The surface that this nanobody came to cover on [ribosomal protein bS18]-alanine N-acetyltransferase, from Gammaproteobacteria, was built from a stretch of helix, several strands and the loops around them. It mixed aromatic and aliphatic side chains with acidic and basic ones. Every structure and every verdict on binding here came from computation, and none from experiment.

Target sequence: MLRTLYPSDLDQLLTIENAVHVVPWTDTTFKACFQAGYVGWVVEIDKKIAGFIIISITIEECHILNLGVANEYQHQGWGRKLLQHALFHARDHGVGIAYLEVRRSNSRAIALYRKMKFHLVGERKDYYPTVSGHEDALIFAISLHDFK

Starting nanobody: QVQLVETGGGLVQPGGSLRLSCTASGFTSLLYIMNWVRQAPGKGLEWLSGIPILLGYTYYADSVKGRFTISRDNAKNTLYLQMNSLQPDDTAVYFCAKDGSPYPREIGNLGNFAYWGQGTQVTVSS

This is the structural model for those sequences.
């Protein structure tokens, strides 16, 4: 069910990305992540990708770069499972902290992050483009030293 | 090692245009923000514009919004600043600069910048 994300997953990732994000990543952005050696996981159900996560890990930090769940699989806990798996992976590799950015308007994702004990550490005014302008990004972090 | 090299400066008449380039090398992460900063004669540093390299969103200081356009070409590891409607007050040394750590700091904070180019001179005069 949960498995390593591969570059060959790109077409299904783009389908999900285009359906669920306000300003989707392009194929070029995904390919840049693959070339950089960034890692990720997918939830696969009956050979279909239901959701994905992509992260960057350095010695000190993990960054959650993208997290998407296909519309028909939402509200079933897959976003939480993907995020937990990525955080366990980072902790098991000695990483002490994980960061993410989220649109201020994304109340559902913010609620998930707070429930998982992420805390607000900053914001970027007018960071994310919208259809008609820009909106703030909230920056959340979680310590991995005692993550369970 | 990180290296940043600016090019494209020069002498231009008021109302003219220039395109600055900054070639970056020596790092493999995409999790950084590239910036343009200038220093006019006898003045402090002024942040002008920034672009997160992975996602490509753009940010501008009010003083240049509408006249300057930041962009990048990730295949060439090159950052651009298109400057239009230049005026004598735009005369400065222009630097590209890379954030050392984008979190939790505000975009455009000069204290974020860990790496700087040597700069390129732009002179606007009739």

Residues were numbered sequentially along each chain, without an antibody numbering scheme. Each mutant was made from the current lead, meaning the best design up to that point, and compared with it. The first lead was the starting nanobody, which could not be placed on the target with confidence.

The first mutant, E106Y in the binder's CDR3, came out ahead in the prediction. The complex now took on a defined arrangement, with the new tyrosine lying against the target's loop residue K125. An aromatic ring can rest along the hydrocarbon part of a lysine, which may be why it served better than the oppositely charged glutamate, although there was no reliable picture of what the glutamate had done. E106Y was carried forward.

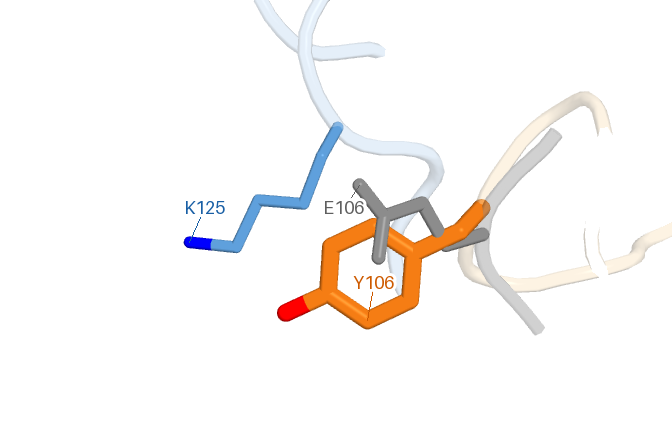
E106Y beside target K125, with the old binder laid onto the new pose, the old side chain in gray, the new one in orange and the target in blue. Here and below, any dashes link polar atoms that lie close in one sampled model; the text goes by what most predictions agree on, which may be fewer bonds.

L54Q, in CDR2, was far inferior by the score. The leucine had nestled among target W25, T29, C33 and L65, while its backbone formed a hydrogen bond to T29. Glutamine brought a polar amide to this largely nonpolar patch, probably a poor exchange for the water it would have to shed, and the mutant had no trustworthy placement.

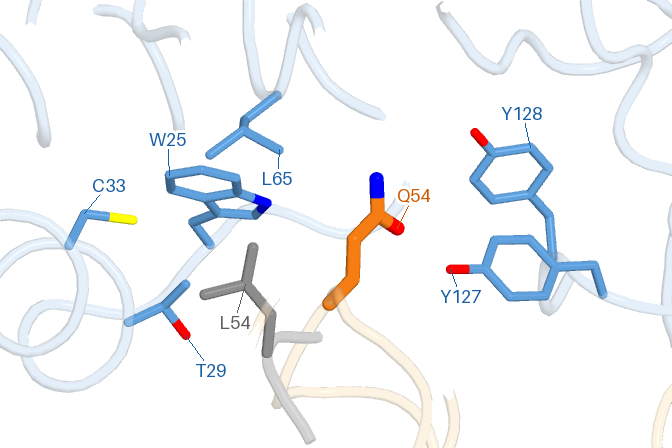
L54Q among target W25, T29, C33 and L65.

S29I/Y59V, a swap in CDR1 together with one in CDR2, came out far behind in the prediction. Binder S29 had only grazed target Y38, whereas binder Y59 had leaned on target Y127 and hydrogen bonded to its backbone. Valine has neither the reach nor the hydroxyl for that job. However, the mutant's pose was uncertain, and either swap could have done the damage.

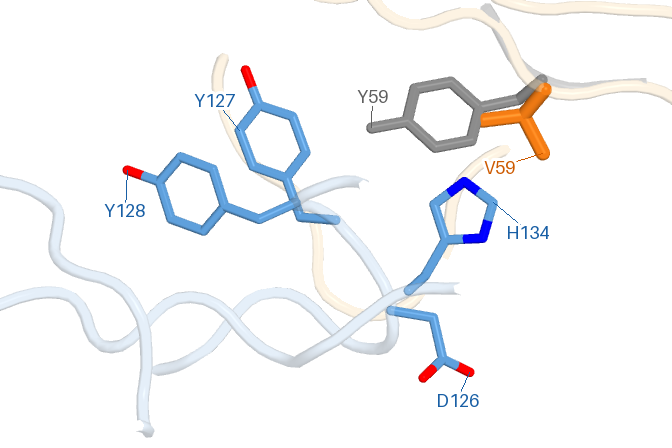
Y59V near target D126, Y127, Y128 and H134, with the mutant laid onto the earlier design's pose.

The CDR3 swap R105S was inferior to the current lead by the score. The arginine had lain against target E123 and K125, making a salt bridge with the glutamate and a backbone-to-backbone hydrogen bond with the lysine. Serine removed a positive charge close to K125, but also the means of pairing with E123. The binder no longer settled in a clear position, suggesting that the long, charged side chain had been worth any repulsion.

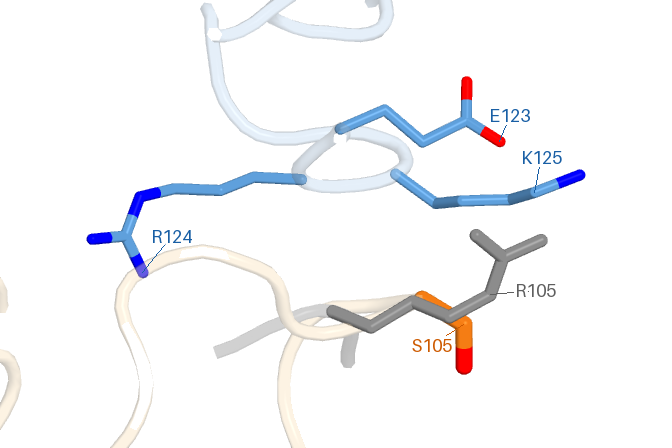
R105S beside target E123, R124 and K125.

With S29L alone, the nanobody came out far behind in the prediction and lost its defined pose. The serine's glancing contact with target Y38 did not explain so large an effect. A bigger, nonpolar side chain may have crowded the interface or changed the shape of CDR1, a reading that also fitted the earlier mutant containing S29I.

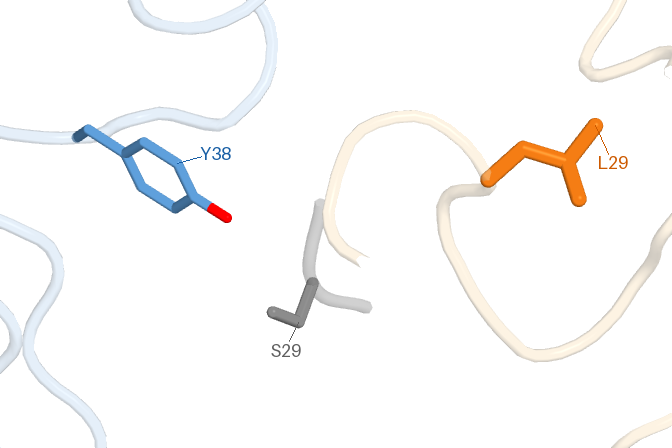
S29L near target Y38, with the mutant laid onto the earlier design's pose.

Y57I, in CDR2, proved far inferior by the score. The tyrosine had spread across the target's loop residues V23, Y127, Y128 and P129, the sort of aromatic and proline surface that suits a flat ring. Isoleucine is hydrophobic too, but short and branched, and it yielded no dependable model of the complex. Shape and reach seemed to matter here beyond simple greasiness.

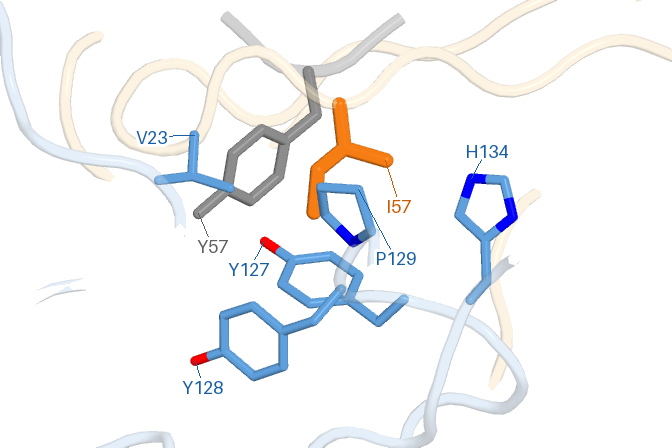
Y57I among target V23, Y127, Y128 and P129.

The paired CDR2 swaps L55N/Y59R came out far behind the current lead in the prediction. Binder L55 had rested on target W25, and binder Y59 on target Y127. Asparagine offered the tryptophan a polar amide in place of a hydrocarbon, while arginine replaced a rigid ring with a flexible, charged chain. Either could have been costly, and with no secure pose their effects could not be told apart.

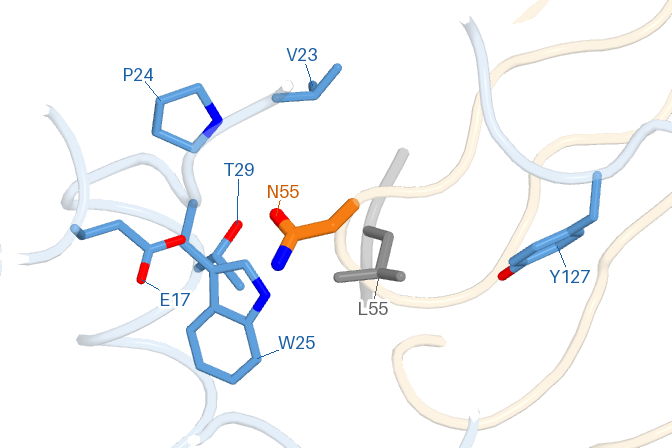
L55N near target V23, W25, T29 and Y127, with the mutant laid onto the earlier design's pose.

In CDR3, Y103E/R105Q was inferior by the score. Binder Y103 had covered the target's strand residues H63, Y99, E101, R124 and I139, with a hydrogen bond to H63. Glutamate gave up the ring and would have put a negative charge near target E101, while glutamine at binder position 105 could not keep the salt bridge to target E123. Both were plausible reasons why the placement became unreliable.

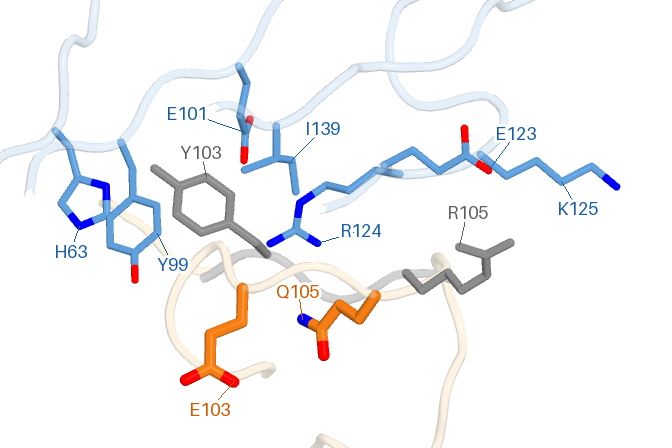
Y103E/R105Q with target H63, Y99, E101, E123, R124, K125 and I139.

L30V shortened a CDR1 side chain and came out behind in the prediction. The leucine had touched A32 on the target's helix and Y38 in the loop beyond it, with a backbone hydrogen bond to Y38. Valine branches closer to the main chain and may have been unable to span both residues, but its pose was too uncertain to confirm this.

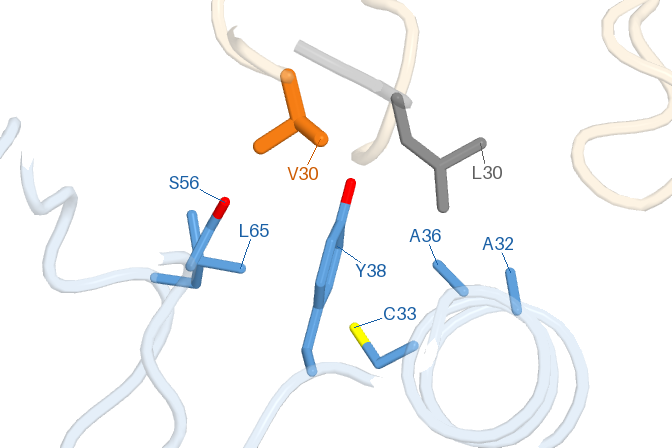
L30V near target A32, C33, A36 and Y38.

Y103F, which removed a hydroxyl from CDR3, was far inferior by the score. Phenylalanine retained a ring that could in principle cover the same target strands, but it could not supply the tyrosine's hydrogen bond to target H63. No convincing complex emerged. The likeliest inference was that the hydroxyl helped hold the ring in place on this partly polar surface.

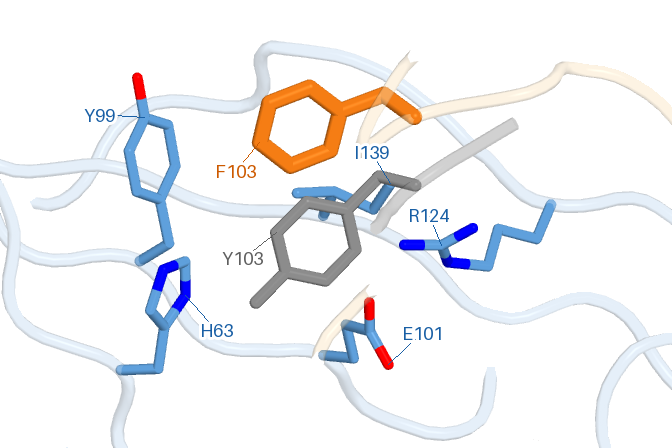
Y103F among target H63, Y99, E101, R124 and I139.

L30D/Y103M, spanning CDR1 and CDR3, came out behind in the prediction by a wide margin. Aspartate introduced a charge where the leucine had met target A32 and Y38, and methionine lacked both the ring and the hydroxyl that had engaged target H63. The binder's position was left unresolved. This agreed with the single swaps at both sites, without showing how much each contributed.

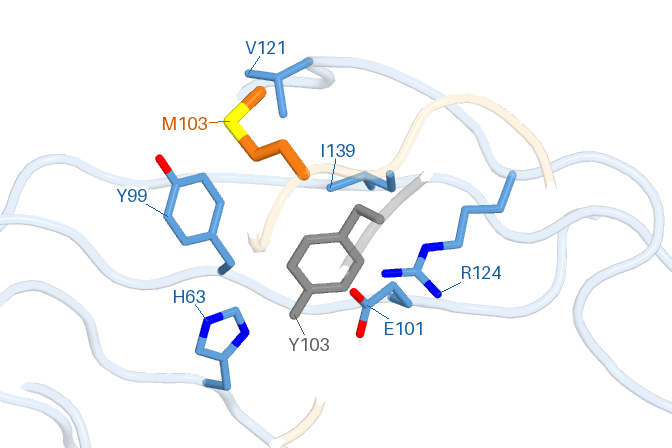
Y103M among target H63, Y99, E101, R124 and I139.

L55F/Y59F, both in CDR2, finished about level with the current lead in the prediction. Binder F55 still lay against target W25, and binder F59 against target Y127, though without the hydrogen bond to its backbone. Elsewhere, binder L54 lost touch with target W25, and binder Y103 with target R124. The hydroxyl at position 59 therefore looked dispensable, unless a gain from one swap had masked a loss from the other. Neither was kept.

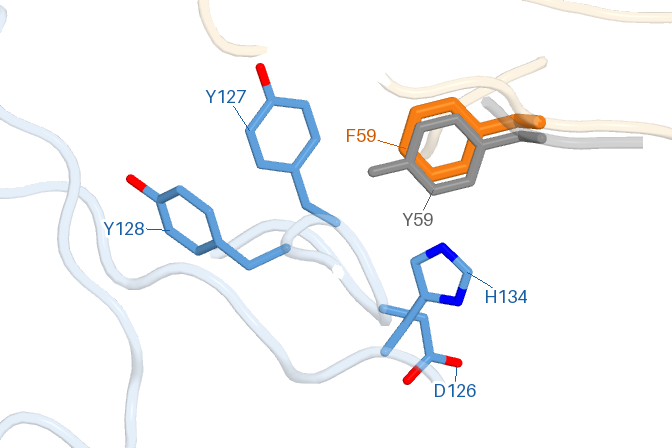
Y59F near target D126, Y127, Y128 and H134.

By the score, the CDR2 mutant L54F was far inferior. Phenylalanine preserved the nonpolar character of the leucine that had sat among target W25, T29, C33 and L65, yet the binder could not be docked with any certainty. The larger, rigid ring probably did not fit. Taken with L54Q, this suggested a site selective for size as well as polarity.

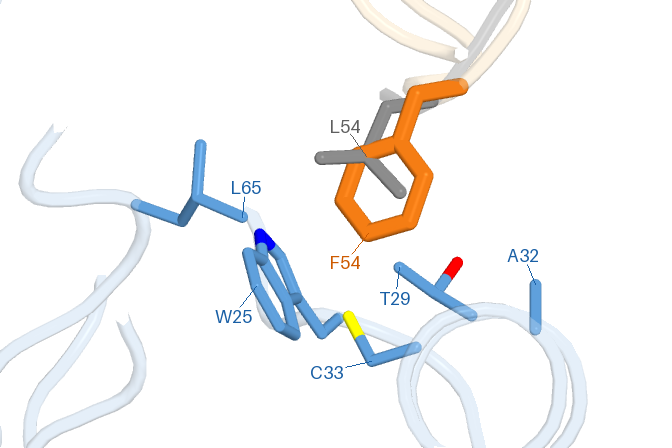
L54F among target W25, T29, A32, C33 and L65.

R105H, in CDR3, came out behind in the prediction. Histidine is shorter than arginine and mostly uncharged at neutral pH, so it was unlikely to sustain the salt bridge to target E123, and no firm pose was found. Like serine and glutamine before it, it lacked the combination of length and positive charge that this position appeared to need.

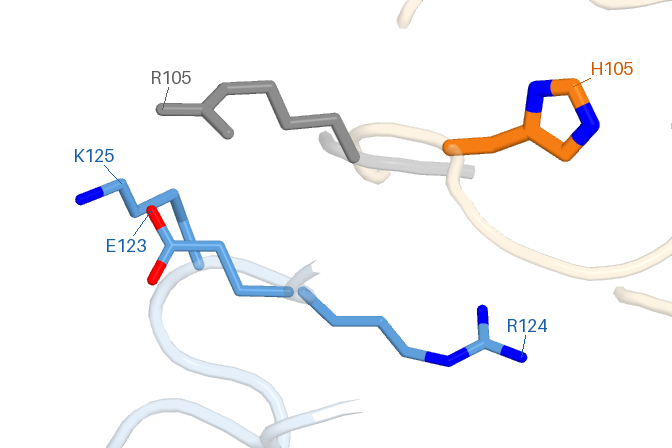
R105H beside target E123, R124 and K125, with the mutant laid onto the earlier design's pose.

Y59A, on its own in CDR2, was inferior by the score. Alanine removed both the ring that had pressed on target Y127 and the hydroxyl that had reached its backbone, leaving the binding mode in doubt. Since the mutant with phenylalanine here had held level, the ring was probably the more important loss.

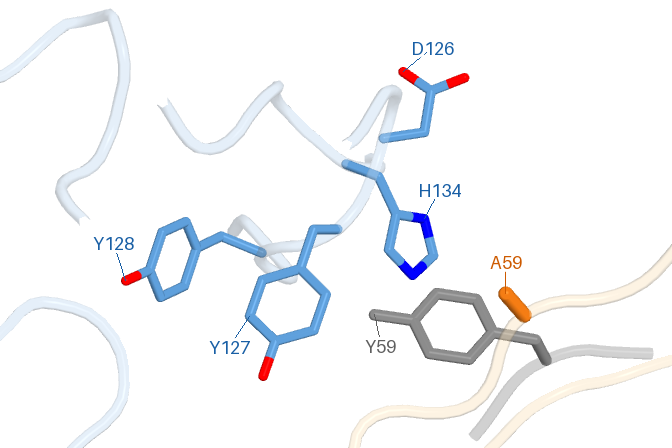
Y59A near target D126, Y127, Y128 and H134.

P52D/I107V, in CDR2 and CDR3 respectively, came out ahead in the prediction. Both original residues had touched target Y127. The aspartate kept that contact and added a hydrogen bond to it, whereas the smaller valine had no consistent contact with the target. Binder L54 also slipped away from target W25 and L65. The new hydrogen bond was an appealing explanation for the gain, but neither swap was tested alone. Both joined E106Y in the current lead.

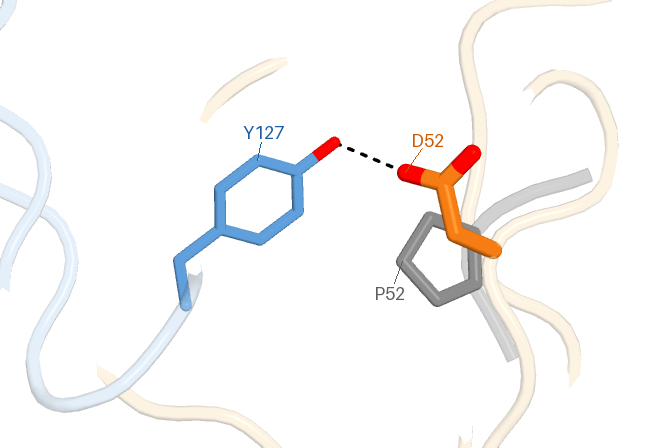
P52D beside target Y127.

The CDR2 pair D52V/L54I was far inferior to that lead by the score. Valine stayed against target Y127 but could not hydrogen bond to it. Isoleucine kept the leucine's contact with target C33 and picked up Y38, while losing both the packing and the backbone hydrogen bond at target T29. The lost polar contacts and the altered branching at position 54 could each have contributed, so the cost belonged to the pair.

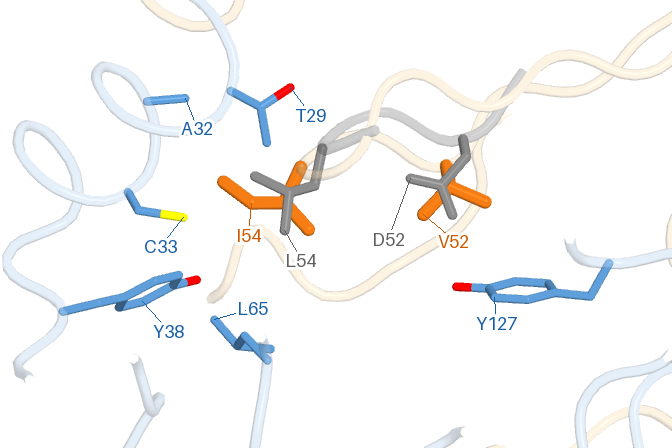
D52V/L54I with target T29, C33, Y38 and Y127.

L55R, also in CDR2, came out far ahead in the prediction. The leucine had simply rested on target W25. Arginine kept that contact and reached further, forming a salt bridge with target E101 and hydrogen bonds to target Y127 and the backbone of target L65. Next door, binder L54 regained target W25 and L65 while letting go of C33. Arginine's long stem and charged tip seemed suited to a site with a tryptophan on the way in and polar partners beyond, which the shorter, uncharged leucine, asparagine and phenylalanine were ill equipped to engage. That apparently outweighed the nearby positive charge of target R124, and the swap was kept.

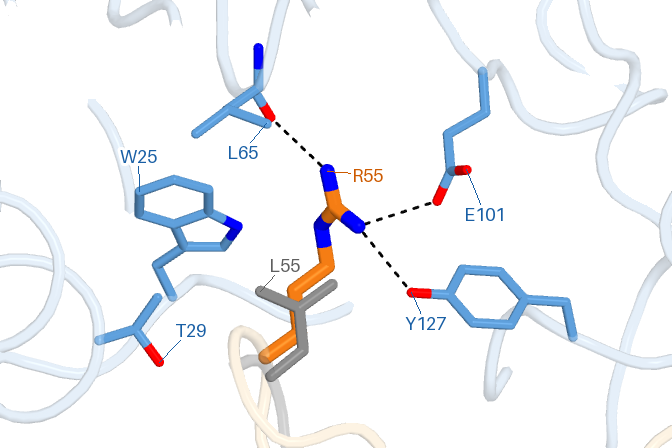
L55R among target W25, T29, L65, E101 and Y127.

The best design overall thus carried P52D/L55R/E106Y/I107V. It was far superior to the starting nanobody by the score, and its interface was predicted with confidence.

Final sequence: QVQLVETGGGLVQPGGSLRLSCTASGFTSLLYIMNWVRQAPGKGLEWLSGIDILRGYTYYADSVKGRFTISRDNAKNTLYLQMNSLQPDDTAVYFCAKDGSPYPRYVGNLGNFAYWGQGTQVTVSS

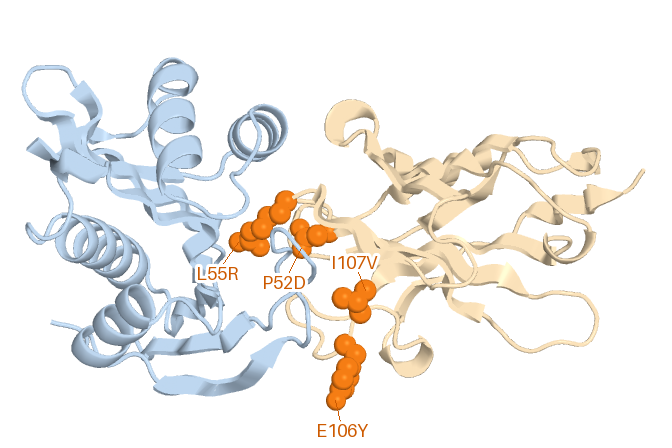
The whole final complex, with the target in pale blue, the binder in pale orange and the side chains that differ from the start as orange spheres.

Against this target, the predictions favored a CDR2 that combined close packing with well-placed polar groups. That meant leucine at binder position 54 against target W25, T29 and L65, and arginine at 55 reaching past W25 to target E101. It also meant aromatic rings at 57 and 59 on the target loop around Y127, and aspartate at 52 hydrogen bonding to that tyrosine, although the aspartate was only ever seen alongside valine at 107. In CDR3, they favored tyrosine at 103, hydroxyl included, for target H63 and the surrounding strands, arginine at 105 for target E123, and tyrosine at 106 for target K125. In CDR1, they favored a small serine at 29 and leucine at 30 against target A32, A36 and Y38; binder L31 touched target H63 and L65 but was never varied.

The predictions went against added bulk at binder position 29, a shorter side chain at 30, a polar or aromatic replacement at 54, and the loss of the rings at 57 and 59, the hydroxyl at 103 or the long positive side chain at 105. Even swaps that looked conservative could be costly for predicted binding when they changed a side chain's reach, shape or ability to hydrogen bond.